The target was an ABM domain-containing protein: MSNIQVTAKFKIHPGKEEAFKELAQACMASVKEKDTGTLQYDWYFSQDGSECRVRETYTNSNAVLAHVTNLGPLFGQVLELSEFTPEIYGDASDALVGVVEAFSPEVFAQYQGL

The starting binder was a nanobody, numbered sequentially along its chain: QVQLVESGGGLVQAGGSLRLSCAASGSSFSKALLGWYRQAPGKQRELVATILPLGVADYADSVKGRFTISRDNAKNTVYLQMNSLKPEDTAVYYCRHYRKIGPIVYDYWGQGTQVTVSS

Predicted starting complex, target first:
Amino acid sequence: MSNIQVTAKFKIHPGKEEAFKELAQACMASVKEKDTGTLQYDWYFSQDGSECRVRETYTNSNAVLAHVTNLGPLFGQVLELSEFTPEIYGDASDALVGVVEAFSPEVFAQYQGL
Amino acid sequence: QVQLVESGGGLVQAGGSLRLSCAASGSSFSKALLGWYRQAPGKQRELVATILPLGVADYADSVKGRFTISRDNAKNTVYLQMNSLKPEDTAVYYCRHYRKIGPIVYDYWGQGTQVTVSS
């Protein structure tokens, strides 16, 4: 059974970079405390700090949904500081795609891999 | 072209309840992120609650357990049930409708409804 991978793409609003990093710390703490199906949750910033990518791996689509629920208000707070676009890789469920439909998700099924 | 109209605000005693409504027109309501925000005099607007498509809801810590956001896609309406109101909940409450289609963001706000909680 293949995992679900997500690249969460954020364009950070000008002047909000430090506040965004504070929320990033809170999000990582939430994952460590509450998530059970999150296998990778790595945060990367562009050289000028204006963009962020989060590389995420989940055991399945339900683990992604649980992650969103566990973040609670943190998810909405991050959206106040940035523009969010998810890329979803794997056999994503209709429920997962539906929940994030407001953000125009890009969904890719696996072809092959090593 | 989405218009949002809030209603249900008013004056209420501490400990009381109010239900806010926000009716939307002209858009695909069921696919939007909907939210309630508030702004007290002299303060910045803050997030109160959001609800994703399919009903996944989130709340600010200050209102969790007291407020409930819900959506009725058939009526194109989002609600905020506010229980156990406190004077610090006094603010103008705004409805938000957010949707991204490809690279284009459609972000609409209502005009607001006043909530006043007396001690």

All structures and outcomes below were predicted computationally, and none was tested by experiment.

## Design 1

A32G+R96P+P103L had a strongly negative predicted effect relative to the starting nanobody, which served as the first reference. Binder R96 had formed a salt bridge with target E80, while A32 and P103 had only grazed the target. The mutant could not be placed reliably. Proline cannot keep that bridge and may have distorted the base of CDR3, though its effect was not isolated.

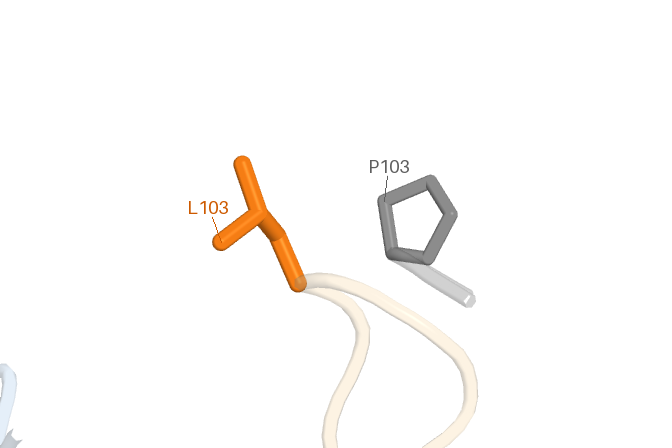
P103L, with no target residue near enough to draw (close-ups show old side chains in gray, new ones in orange and target residues in blue). Dashes in these pictures mark polar contacts in a single prediction; the text goes by what most predictions agree on, which may be fewer bonds.

## Design 2

L33F was expected to help. In CDR1, leucine had rested against target F103, and phenylalanine kept that contact while reaching target L79. The larger ring probably filled this hydrophobic patch better. Target A102 also gained a backbone hydrogen bond with binder K31 and a contact with binder R99. This design became the reference.

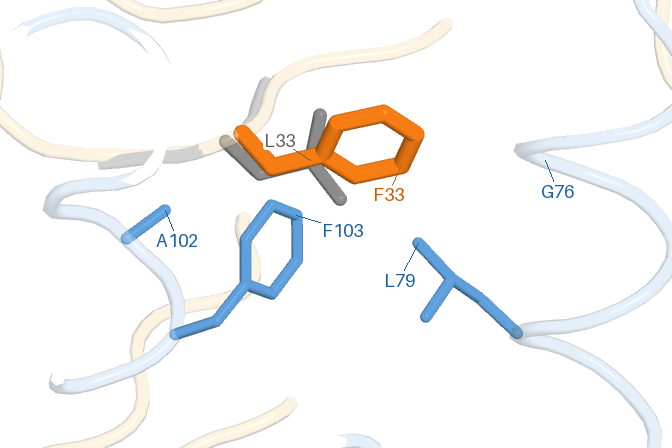
L33F beside target G76, L79, A102 and F103.

## Design 3

P53N+R99L+G102R was expected to hurt badly. In CDR2, N53 traded proline's packing against target V99 and A102 for hydrogen bonds to target G98 and E101. In CDR3, L99 still touched target A102, but R102 brought a positive charge close to target K9. Lost nonpolar packing and charge repulsion may both have contributed.

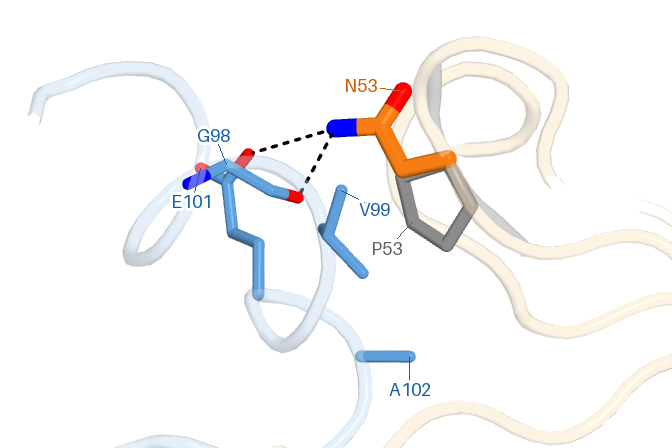
P53N among target G98, V99, E101 and A102.

## Design 4

For F33G+L54Y+Y98D, the predicted effect was strongly negative. Binder F33 and Y98 had both leaned on target F103, and L54 in CDR2 had covered target A95, G98 and V99. No dependable binding mode emerged, plausibly because stripping the rings from positions 33 and 98 undermined the hydrophobic core of the interface.

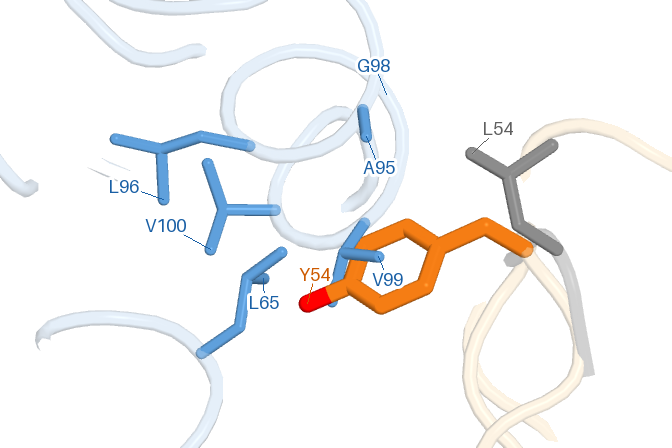
L54Y overlaid on the reference pose, near target A95, G98 and V99.

## Design 5

V105E alone was expected to hurt severely. This CDR3 valine had packed against target E83, so the mutation would set one carboxylate beside another. Repulsion was the likely cause, although the mutant's placement was too uncertain to show it.

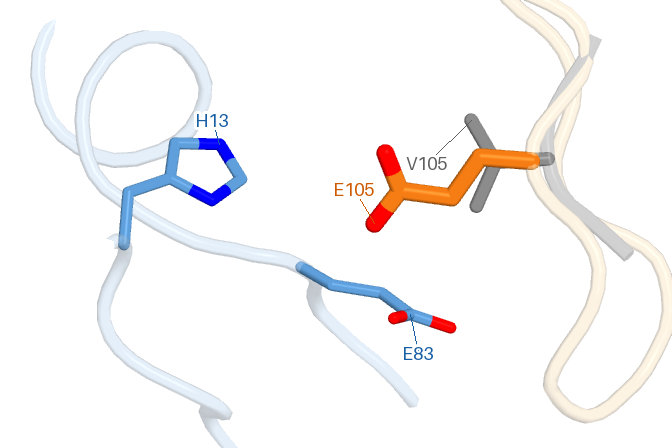
V105E overlaid on the reference pose, with target H13 and E83.

## Design 6

The predicted effect of P53D+D58P+P103L was strongly negative. Binder P53 had sat against target V99 and A102, whereas aspartate only brushed target G98 and V99. Position 58 still met target G72, and L103 made no lasting contact. Framework residues Y37 and L47 also lost their packing against target E80 and G76, suggesting a wider loosening.

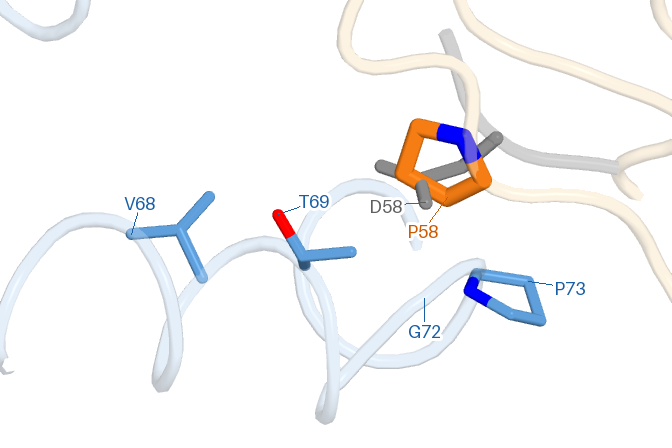
D58P near target V68, T69, G72 and P73.

## Design 7

F33Y+L52I+Y98S was expected to hurt greatly. The original residues, one from each CDR, had all converged on target F103. The new complex was too uncertain to interpret, but added hydroxyl groups and altered shapes may have suited this nonpolar patch poorly.

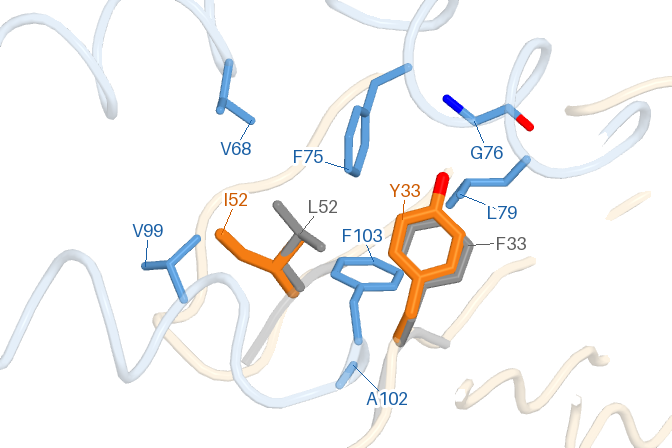
F33Y and L52I overlaid on the reference pose, around target F75, L79, V99 and F103.

## Design 8

D58N+V105L had a positive predicted effect. Both positions kept their partners, N58 in CDR2 against target G72 and L105 against target E83. Elsewhere, binder F33 reached target G76, and target L79 gained packing from binder Y98 and a hydrogen bond to its backbone from binder R96, although binder L52 left target F75. Removing a charge, lengthening a nonpolar side chain, or both may have improved the seating. Both mutations joined L33F in the reference.

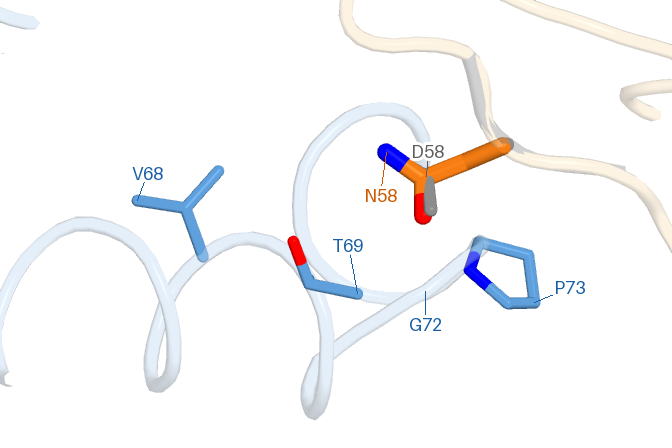
D58N near target V68, T69, G72 and P73.

## Design 9

F33L+N58F was expected to hurt. Leucine at position 33 retained target F103 but gave up target F75, G76 and L79. The new F58 lay against target G72, P73 and F75, yet this extra packing apparently did not compensate. Binder K31 also lost its salt bridge with target E101.

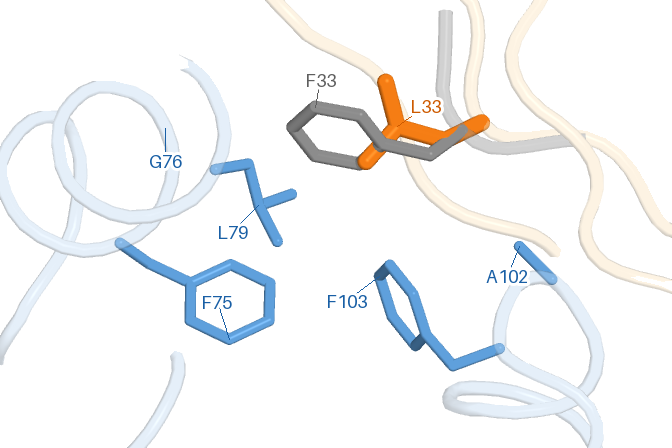
F33L beside target F75, G76, L79 and F103.

## Design 10

With F33W+Y59F+Y98A, the predicted effect was strongly negative. Binder Y98 had packed against target L79 and F103 and hydrogen-bonded to the backbone of target F84, and alanine did none of this. W33 lost target F75, while position 59 remained at the fringe. A gap at 98 and an oversized ring at 33 were both plausible causes.

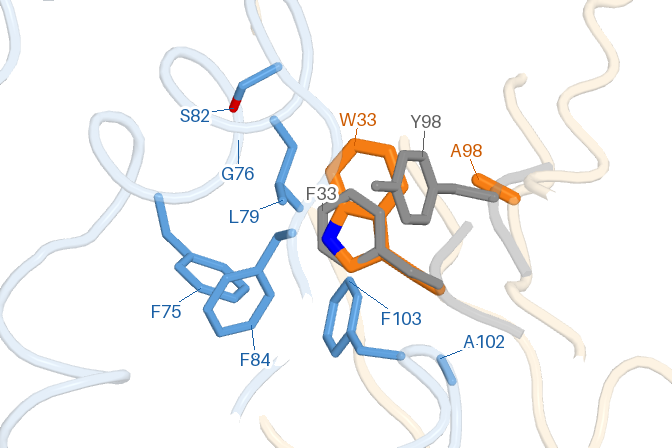
F33W and Y98A with target F75, L79, F84 and F103.

## Design 11

F33L+L54E+N58F was expected to hurt badly. L33 again held only target F103, F58 now lay against target V68, T69 and G72, and E54 lost leucine's contact with target A95. Only L54E separated this design from the milder setback of design 9, suggesting that a charge was unwelcome on that nonpolar stretch of target helix.

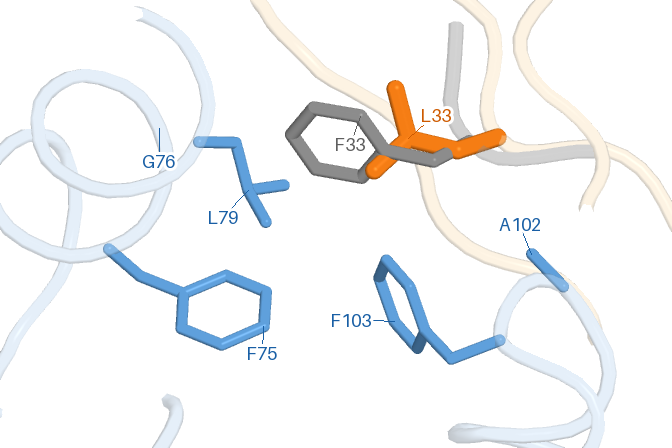
F33L facing target F75, G76, L79 and F103.

## Design 12

The predicted effect of F29I+Y98L+L105F was positive. F105 kept target E83 and added target F84. L98 held target L79 but gave up tyrosine's contacts with target F103 and F84, and position 29 made no steady contact before or after. Binder L52 regained target F75, while binder K100 lost its salt bridge to target E83. A smaller residue at 98 may have complemented a larger one at 105, but no single mutation could be credited. All three were carried into the reference.

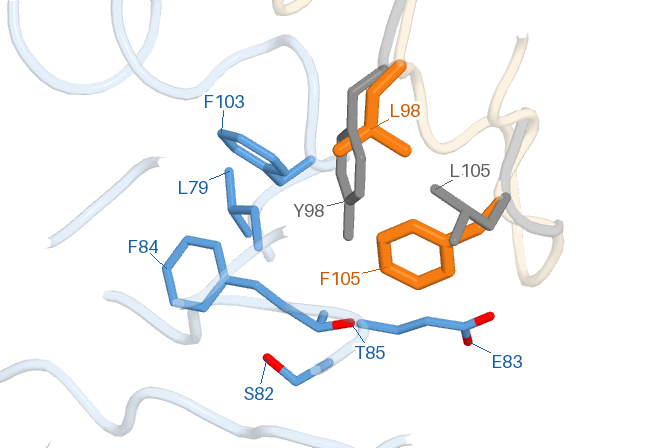
Y98L and L105F with target L79, E83, F84 and F103.

## Design 13

L52M+L98V+K100D was expected to hurt severely. Binder L52 had spanned target F75, V99 and F103, L98 had touched target L79, and K100 had hydrogen-bonded to target T85, A102 and S104. No trustworthy arrangement was found for the mutant. Disturbed packing or a new negative charge near target E83 could have been responsible.

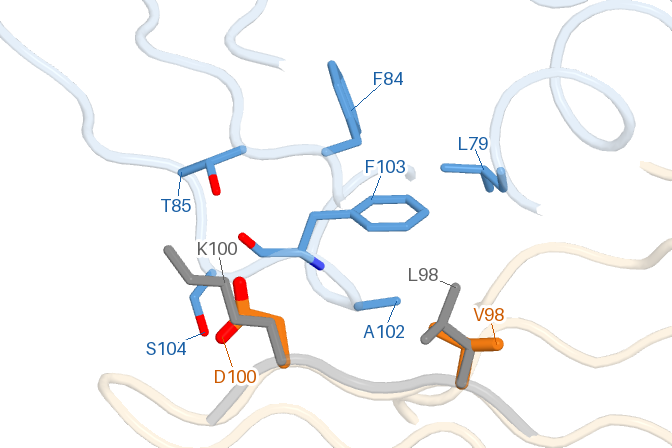
K100D and L98V overlaid on the reference pose, near target L79, T85, F103 and S104.

## Design 14

L54S had a negative predicted effect. Leucine had covered target A95, G98 and V99, whereas serine merely skimmed the last two. Nearby binder L52 also lost its packing against target F75, V99 and F103, so L54 probably helped to seat this part of CDR2.

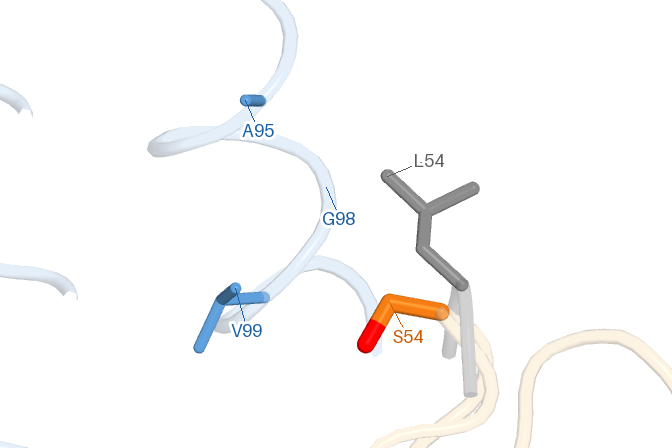
L54S against target A95, G98 and V99.

## Design 15

F33W on its own was expected to hurt greatly. Tryptophan kept target L79 and F103 but exchanged target F75 for G76. Binder L52 lost target F75 and F103, and binder L54 lost target A95. The bulkier ring seemed to push CDR2 out of place, implying a size limit at position 33.

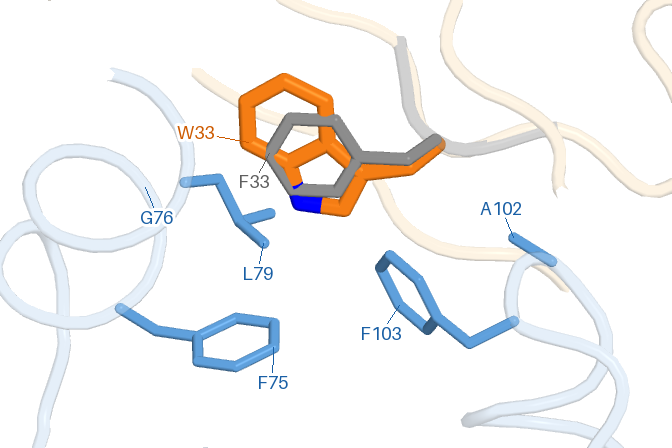
F33W beside target F75, G76, L79 and F103.

## Design 16

For L52F+N58Q, the predicted effect was strongly negative. Binder L52 had nestled among target F75, V99 and F103, and N58 had touched target G72. Both mutations enlarged CDR2 side chains, so crowding was possible, but there was no reliable model of the complex to confirm it.

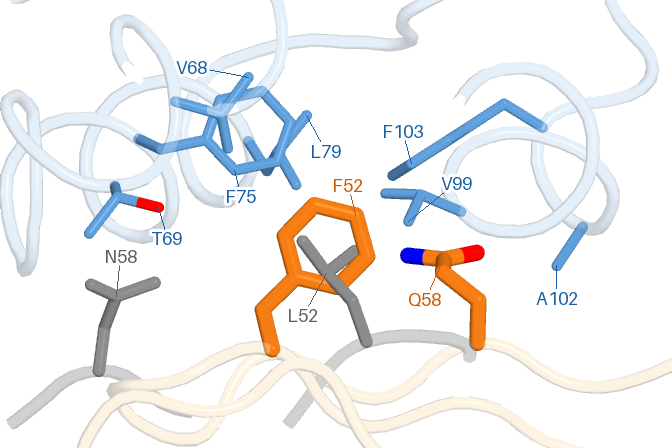
L52F and N58Q overlaid on the reference pose, near target V68, F75, V99 and F103.

## Design 17

L54Y+K100S was expected to hurt. Y54 kept target G98 but lost target A95 and V99. S100 gave up the hydrogen bond to target T85 while forming new ones with target S104 and the backbone of target F103. These polar gains apparently did not offset the losses.

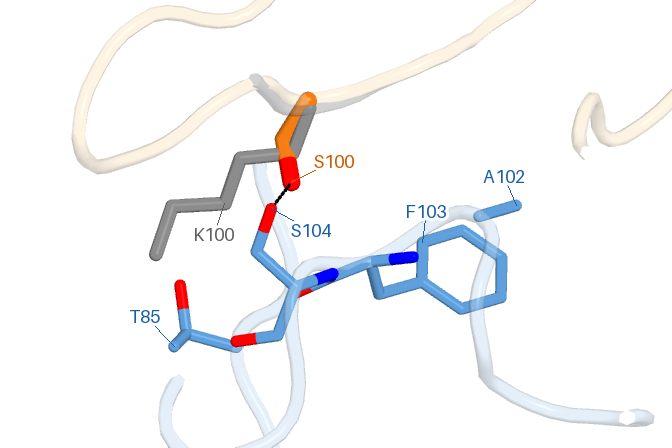
K100S with target T85, A102, F103 and S104.

## The final design

Design 12 was the best overall. It carried F29I+L33F+D58N+Y98L+V105F, whose combined predicted effect relative to the start was strongly positive.

Its sequence was: QVQLVESGGGLVQAGGSLRLSCAASGSSISKAFLGWYRQAPGKQRELVATILPLGVANYADSVKGRFTISRDNAKNTVYLQMNSLKPEDTAVYYCRHLRKIGPIFYDYWGQGTQVTVSS

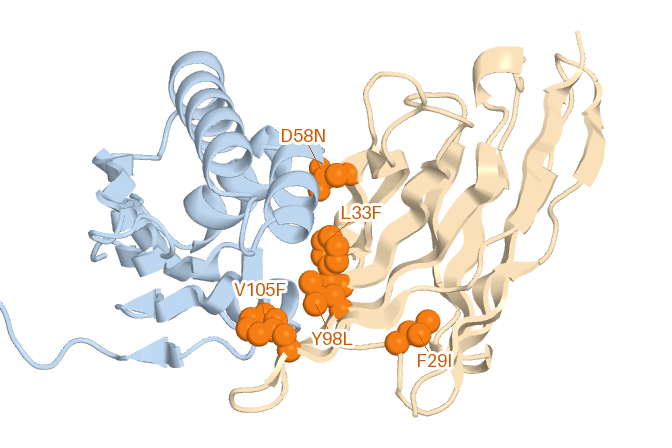
The final complex, with the target in pale blue, the binder in pale orange and the mutated side chains as orange spheres.

The predictions favored a closely fitted hydrophobic core over target F75, L79, V99 and F103. At binder position 33, phenylalanine did better than either leucine or tryptophan. Binder L52, P53 and L98 completed this core, though they were only varied alongside other mutations. Leucine suited position 54, against target A95, G98 and V99, and a nonpolar side chain suited position 105, where phenylalanine reached target E83 and F84.

Around the core, the favored design had salt bridges from binder K31 to target E101 and from binder R45 to target E80. It also had hydrogen bonds from binder R96 and K100, and a neutral N58 beside target G72.

The clearest things to avoid were glutamate at 105, serine or glutamate at 54, and tryptophan at 33. More tentatively, the predictions disfavored very small or acidic residues at 98, and trading nonpolar packing for extra hydrogen bonds.